A tryptophan stands out on the target's helical binding surface, next to a stretch of leucines and isoleucines. The target is a phasin domain-containing protein from Haematospirillum, and the binder is a 91-residue minibinder. All structures and changes in binding are computed, and none has been confirmed by measurement.

Target: MADSPQTTPTFLYPGILVIALMLWLPPRPAFGSPETGADESIMQISVAFAECSGFYRALSMASRNRRTAEQIGQIGTDVGVTATLIASLSMEWDQAMSFTRHVAGQSASRWKPAINARNPSVLQHYLACESLGALHGDLSIEGQDRTIPDNP

Starting binder: MDEDDDMLDRILERAPARLPENRERRERIRRKLIRLFLKRKARRKSKDEDKDKKSDDDDDDDEKKEKMMFGKTEKEIREKLEDLEKEFRDW

Here is the predicted structure of the unmutated complex.
């Protein structure tokens, strides 16, 4: 079976390989945490929230309607706090805050030009962040529970 | 130029994230995360205390240091959350 030369569909399957490896390696704690898979999921979720927090902040700053800007800014704040809480499950509080603020700041800077230009990708990302915000609490907590379930 | 702001604001005004149900969901998520964090801290403390009947012979500074450093009470975490909200508003 060593005939996977990857001559044709080699670059077509990078995401599939990652998924398959994650199914195989749930108990591979190599970075100092015994449940490395759970910590990686926690950190990936925290990053997603922090990126959306920065995005919402950039949207708020671009809005000329003061009421909308305040409301969207508050949502960005809530999402940023959530990102920090998630990160604090796997790192100390000061580190979690510094980490998530950094991620949010970079996200805001990356999105400001596209938002000011009304790039259509802004709407797509807004909807993606809304899906994450609506699902993140249930998925992050249920994912943790399902990852560490009542093991029969 | 005003039309550009109106279009963006129209989208944001109809955003699902501004619905009261989403706000309530975010608050529930926050409470669950705080409870999970407190549970992890209590589990570590319970391990040490269940070890030898509190093992409080002369180890009271360990408990006091963790209480002082992070605070396991919901009140202290709420104050940290308020500070964190300010940080995300002003950055």
């Amino acid at each position: 079976m060593a005939d996977s030369p990857q001559t044709t569909p080699t670059f077509l399957y990078p995401g599939i390989l990652v998924i398959a490896l994650m199914l195989w390696l749930p108990p591979r704690p190599a970075f100092g945490s015994p449940e490395t898979g759970a910590d990686e999921s926690i950190m990936q979720i925290s990053v997603a929230f922090a990126e959306c927090s920065g995005f919402y902040r950039a949207l708020s700053m671009a809005s000329r309607n003061r009421r909308t800007a305040e409301q969207i800014g508050q949502i960005g704040t809530d999402v940023g706090v959530t990102a920090t809480l998630i990160a604090s499950l796997s790192m100390e509080w000061d580190q979690a805050m510094s980490f998530t603020r950094h991620v949010a700041g970079q996200s805001a800077s990356r999105w400001k030009p596209a938002i000011n230009a009304r790039n259509p990708s802004v709407l797509q990302h807004y909807l993606a962040c809304e899906s994450l915000g609506a699902l993140h609490g249930d998925l992050s907590i249920e994912g943790q529970d399902r990852t560490i379930p009542d093991n029969p | 130029m005003d039309e550009d702001d109106d279009m963006l604001d129209r989208i944001l005004e109809r955003a699902p994230a501004r619905l009261p149900e989403n706000r309530e969901r975010r608050e529930r998520i926050r409470r669950k995360l705080i409870r999970l964090f407190l549970k992890r801290k209590a589990r570590r403390k319970s391990k040490d205390e269940d070890k030898d009947k509190k093992s409080d012979d002369d180890d009271d500074d360990d408990e006091k240091k963790e209480k002082m450093m992070f605070g396991k009470t919901e009140k202290e975490i709420r104050e940290k959350l308020e500070d964190l909200e300010k940080e995300f508003r002003d950055w």

The binder's first helix runs from the target's Ala62 past Tyr126 to Leu89, and its second covers Trp93 and Arg101. Below, swapped residues are the binder's and their contact partners are the target's.

The first candidate is M1S+D9L+E85M. Met1 has no steady partner, Asp9 hydrogen-bonds to Ser63 and the Asn65 backbone, and Glu85 rests on Thr77 near the like-charged Asp78. With these swaps, the binder is predicted to form a far weaker interaction than the starting design. No reliable pose emerges; losing Asp9's hydrogen bonds may outweigh any relief from repulsion.

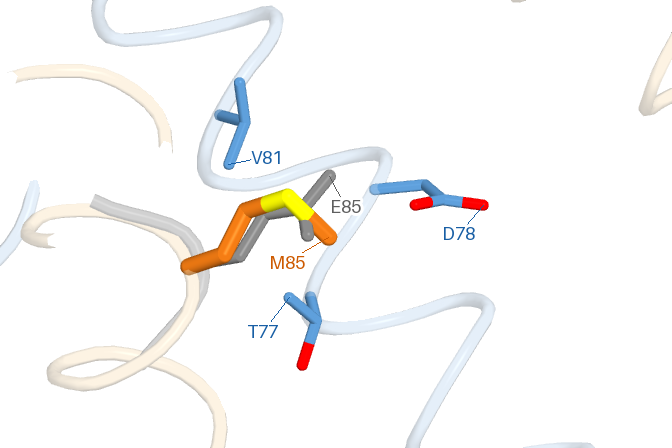
E85M beside the target's Thr77, Asp78 and Val81, with the old side chain gray, the new one orange and target residues blue. The close-ups each come from a single predicted structure, whose polar contacts are dashed; the description keeps to bonds found in a majority of the models.

In I34V+L84M+R89I, Ile34 grazes Leu85, Leu84 sits among Val81, Thr84, Trp93 and Met97, and Arg89's backbone hydrogen-bonds to Arg57. This sequence is predicted to bind more loosely. Its placement is uncertain, though flexible methionine may fill that hydrophobic patch less well than leucine.

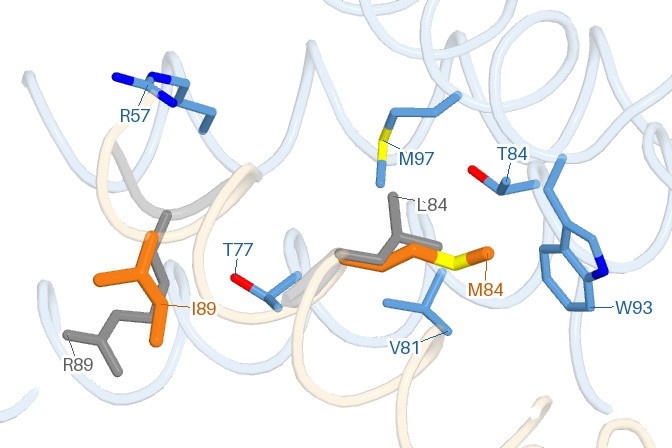
L84M and R89I with the target's Arg57, Val81, Trp93 and Met97.

R26I+F88H+D90Y replaces Arg26, which touches Ile75 and forms a salt bridge with Asp78; Phe88, which lies against Thr77, Gly80, Thr100 and Arg101; and Asp90, which brushes Arg57. Predicted affinity falls. Ile26 meets Asp78 and Val79, while Tyr90 finds no partner. His88 hydrogen-bonds to Thr84 and the Gly80 backbone but loses Thr100, so new polar bonds may not repay lost packing.

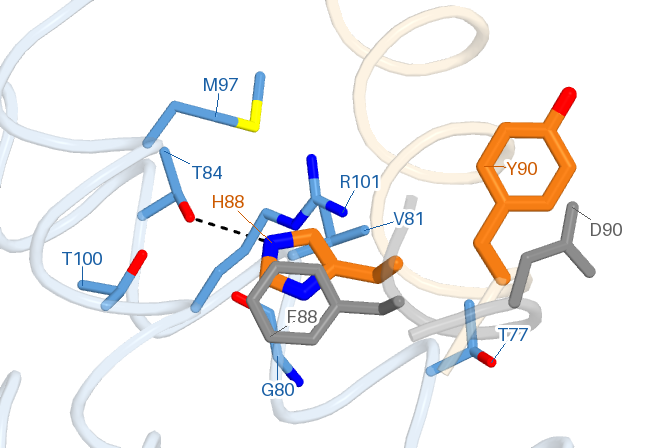
F88H and D90Y with the target's Gly80, Thr84, Thr100 and Arg101.

Next comes I29L+L33N+F37Y+F88L. Ile29 contacts His136 and Gly137, Leu33 covers Leu85 and Ile86, Phe37 skims Ser88 and Leu89, and Phe88 sits over Gly80. The combination likely disfavors complex formation strongly. The model settles on no pose; polar asparagine on a greasy surface and the missing ring at 88 are both plausible costs.

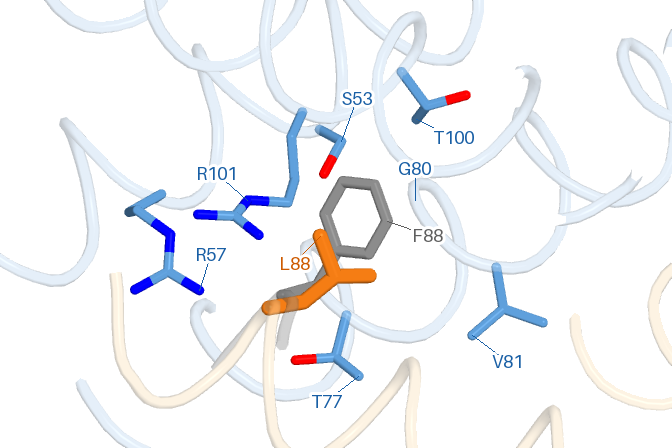
F88L with the target's Thr77, Gly80, Thr100 and Arg101.

D2G+E13L+L81Y alters Asp2, paired with Arg64; Glu13, at the edge of Thr68; and Leu81, resting on Leu85. The modelled interaction is far weaker than that of the best design so far. Without a dependable pose, the lost salt bridge cannot be separated from tyrosine's added bulk.

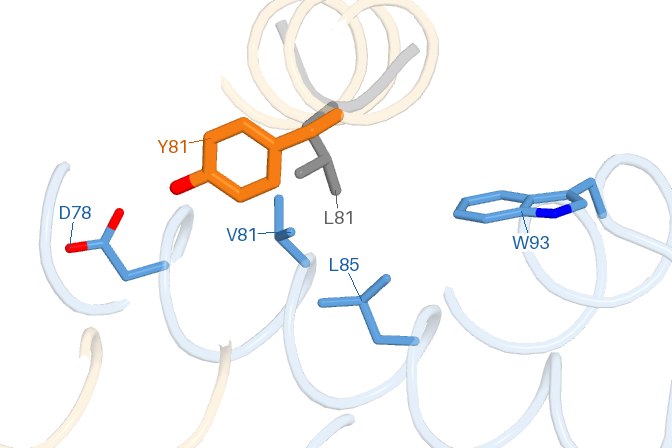
L81Y with the target's Val81, Leu85 and Trp93.

D90E lengthens an acidic side chain that only just reaches Arg57. The sequence is expected to bind more loosely. It yields no trustworthy pose, and so marginal a contact does not explain the loss.

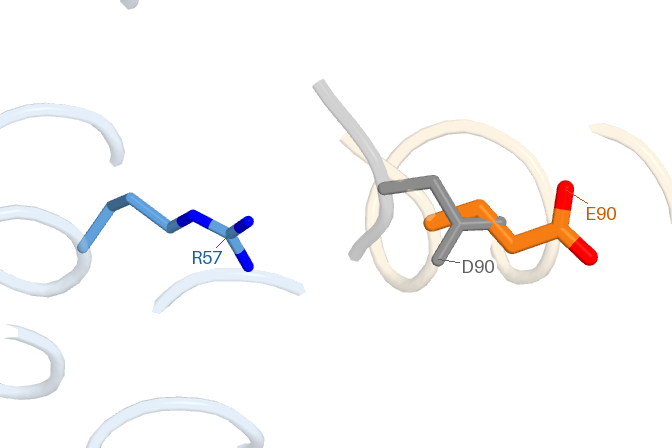
D90E beside the target's Arg57.

In R14H+F37L+F70Y+F88W, Arg14 and Phe70 have no steady partners, Phe37 skims Ser88 and Leu89, and Phe88 occupies the surface between Thr77 and Arg101. Predicted affinity rises, and all four swaps are carried forward. His14 and Tyr70 make no lasting contact, but Leu37 settles onto Ser88 and Leu89. Trp88 keeps phenylalanine's partners, adds Val81 and Ala104, and hydrogen-bonds to Thr84 and the Gly80 backbone, while its own backbone bonds to Arg57. Glycine leaves room for a broad ring, and indole plausibly combines histidine's polar bonds with wider packing, though no swap is isolated here.

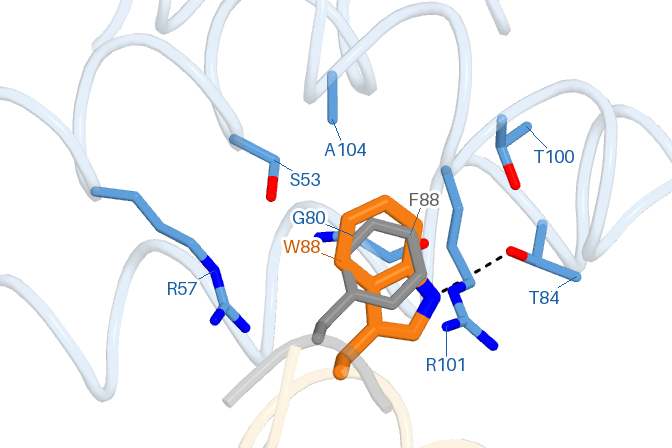
F88W with the target's Arg57, Gly80, Thr84, Arg101 and Ala104.

R26I, now alone, removes Arg26's salt bridge with Asp78. It likely leaves complex formation about unaffected and is not kept. Ile26 makes only glancing contacts, but the binder's Arg23 takes over the salt bridge, which may compensate.

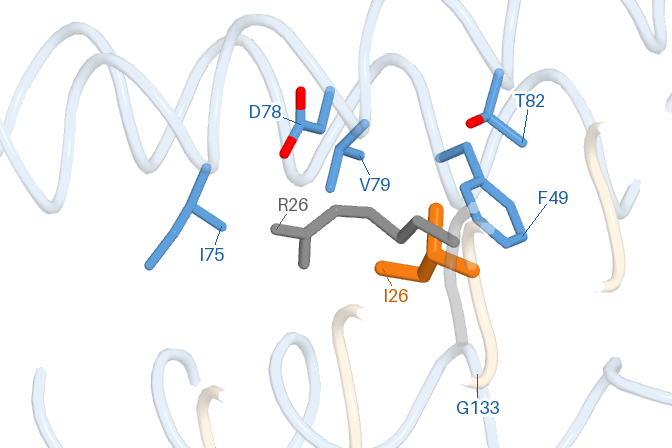
R26I with the target's Asp78, Val79, Thr82 and Gly133.

R25L+L33F+L81Y changes Arg25, against Ala134; Leu33, against Leu85, Ile86 and Ile141; and Leu81, against Leu85. The computed interaction is weaker than that of the best design so far. Leu25 shifts to Gly133 and Tyr81 adds Val81. Phe33 reaches Leu89 but gives up Ile86 and Ile141, suggesting that a flat ring fits there less well than leucine.

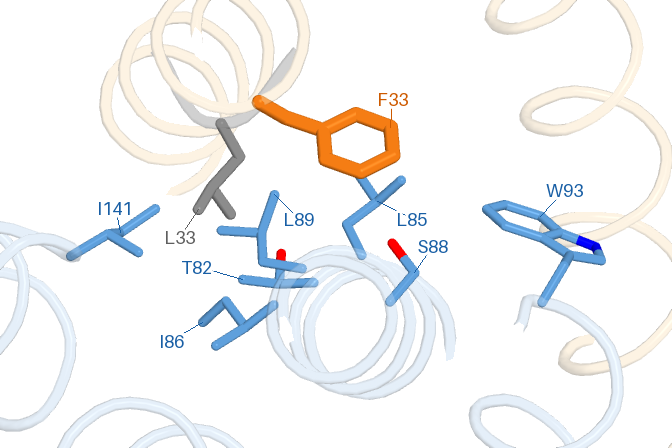
L33F with the target's Leu85, Ile86, Leu89 and Ile141.

In R18N+L36Y+K80R+E87Q, Arg18 currently has no steady partner, Leu36 touches Asp145, Lys80 lies on Trp93, and Glu87 contacts Met97 and pairs with Arg101. The sequence is predicted to bind about as tightly and is set aside. Asn18 grazes Gln71 and Tyr36 moves to Leu89. Arg80 gains a salt bridge to Asp94 as Gln87 loses the one to Arg101, possibly an even trade.

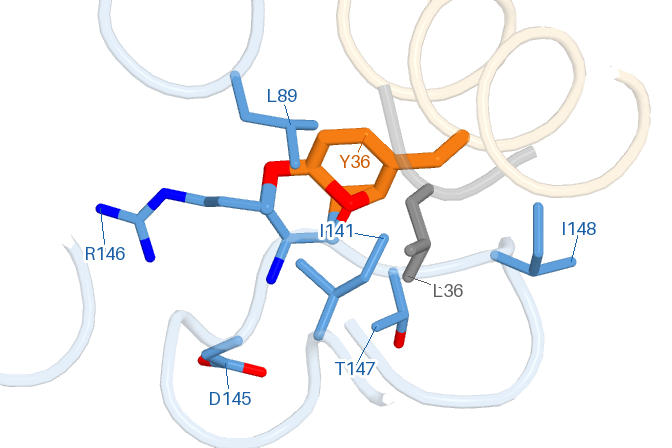
L36Y with the target's Leu89, Ile141 and Asp145.

P16R replaces a first-helix proline that has no steady contact in the best design so far. Predicted affinity rises, and the swap stays. Arg16 rests on Thr68 and hydrogen-bonds to it and Gln71, despite the positive Arg67 nearby. The binder's Leu8 also gains Ile115, and its Ile11 gains Leu59 and Val122. Both the long polar side chain and a helix freed of proline may contribute.

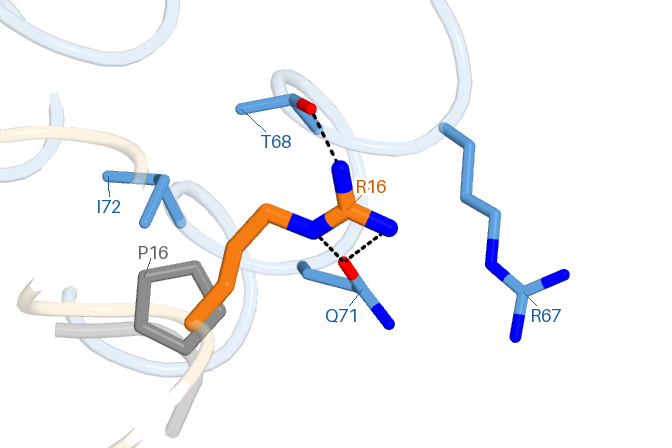
P16R with the target's Arg67, Thr68 and Gln71, the old binder laid onto the new pose.

R26I+I29L+R40Q acts on Arg26, paired with Asp78; Ile29, loosely near Thr82 and Ile141; and Arg40, which touches Leu89 and hydrogen-bonds to its backbone. The set likely favors complex formation and is carried forward. Ile26 lies against Asp78, Gln40 preserves arginine's contacts, and Leu29 nestles against Phe49, Thr82 and Ile141. Leucine's different branching may explain the gain, but it is not tested alone, and it also appeared in an earlier, far weaker candidate.

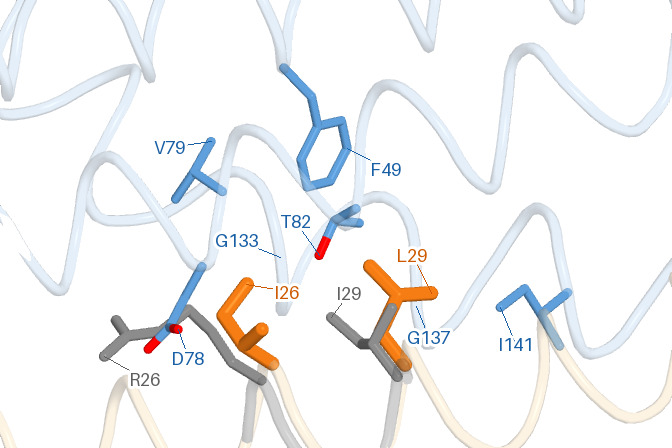
I29L and R26I with the target's Phe49, Asp78, Thr82 and Ile141.

R16A+R25Q+L29Q+R89M replaces Arg16, bonded to Thr68 and Gln71, and Leu29, seated against Phe49. Arg25 only brushes Glu130 and Ala134, as Arg89 does Arg57 and Thr77. The predicted interaction is weaker than that of the best design so far. Ala16 loses the hydrogen bonds and Gln29 loses the close packing, either of which could be responsible. Gln25 has no partner, and Met89 remains peripheral.

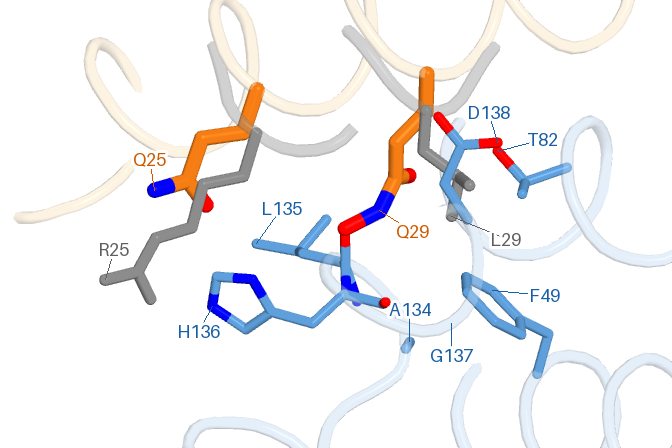
L29Q and R25Q with the target's Phe49, Thr82, Ala134 and Gly137.

In L12V+N22H+W91N, Leu12 touches Ser63 and Thr68, Asn22 hydrogen-bonds to Glu130, and Trp91 covers Arg57, Arg101, Ala104 and Gly105. The sequence is modelled to bind with roughly unchanged tightness and is not kept. Val12 retains Thr68, His22 leans on Glu130, and Asn91 hardly reaches the target. The terminal tryptophan may matter less than its footprint suggests.

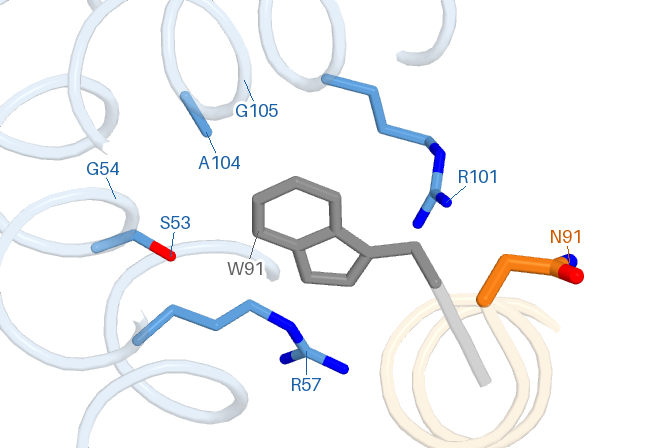
W91N with the target's Arg57, Arg101, Ala104 and Gly105.

L12Q+I26L+K32M changes Leu12, on Ser63 and Thr68; Ile26, on Asp78; and Lys32, on Ile141. Predicted affinity stays about level, so these swaps are dropped. Gln12 adds Ile72 and a hydrogen bond to the Leu59 backbone, Leu26 adds Val79, and Met32 loosens from Ile141. These small gains and losses may cancel.

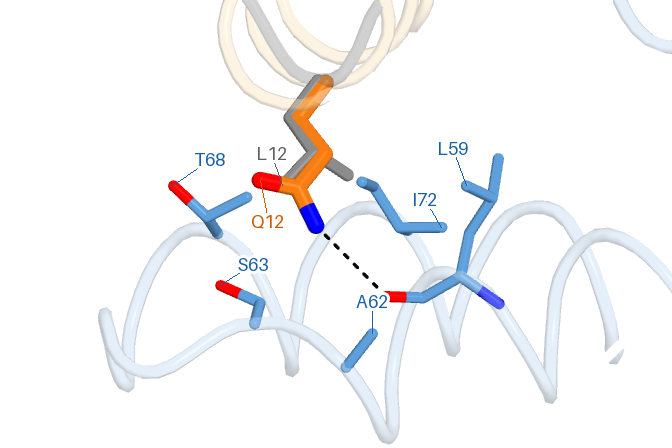
L12Q with the target's Leu59, Ser63, Thr68 and Ile72.

The best design overall carries R14H+P16R+R26I+I29L+F37L+R40Q+F70Y+F88W. It is predicted to bind far better than the start, with a confidently modelled interface.

Final binder: MDEDDDMLDRILEHARARLPENRERIERLRRKLIRLLLKQKARRKSKDEDKDKKSDDDDDDDEKKEKMMYGKTEKEIREKLEDLEKEWRDW

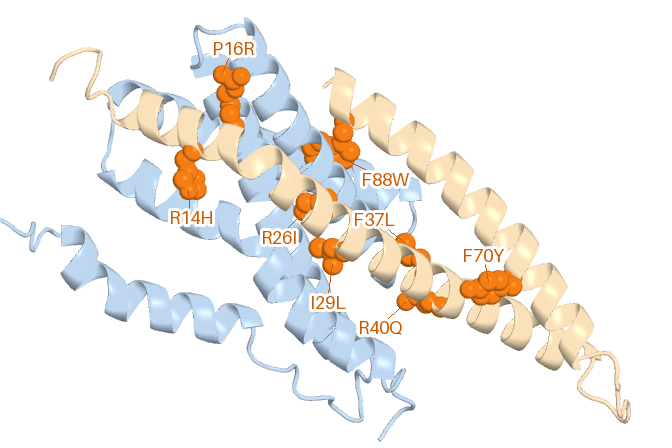
The final complex, with the target pale blue, the binder pale orange and side chains that differ from the start as orange spheres.

For this target, the predictions favor a large aromatic hydrogen-bond donor at binder position 88, over the target's Gly80 and Thr84, and arginine at 16, reaching Thr68 and Gln71. They favor leucines at 29, 33 and 37 along the target's Phe49, Ile141, Leu85 and Leu89, and at 81 and 84 beside Leu85 and Met97. The binder's Leu8 and Ile11 supply further hydrophobic packing around the target's Ala62 and Val122. Positions 12, 26 and 91 appear more tolerant. Best avoided are polar side chains at 29 or 33, aromatics at 33 or 81, smaller residues at 88 and replacements for the binder's Asp90, although only D90E among these is tested on its own.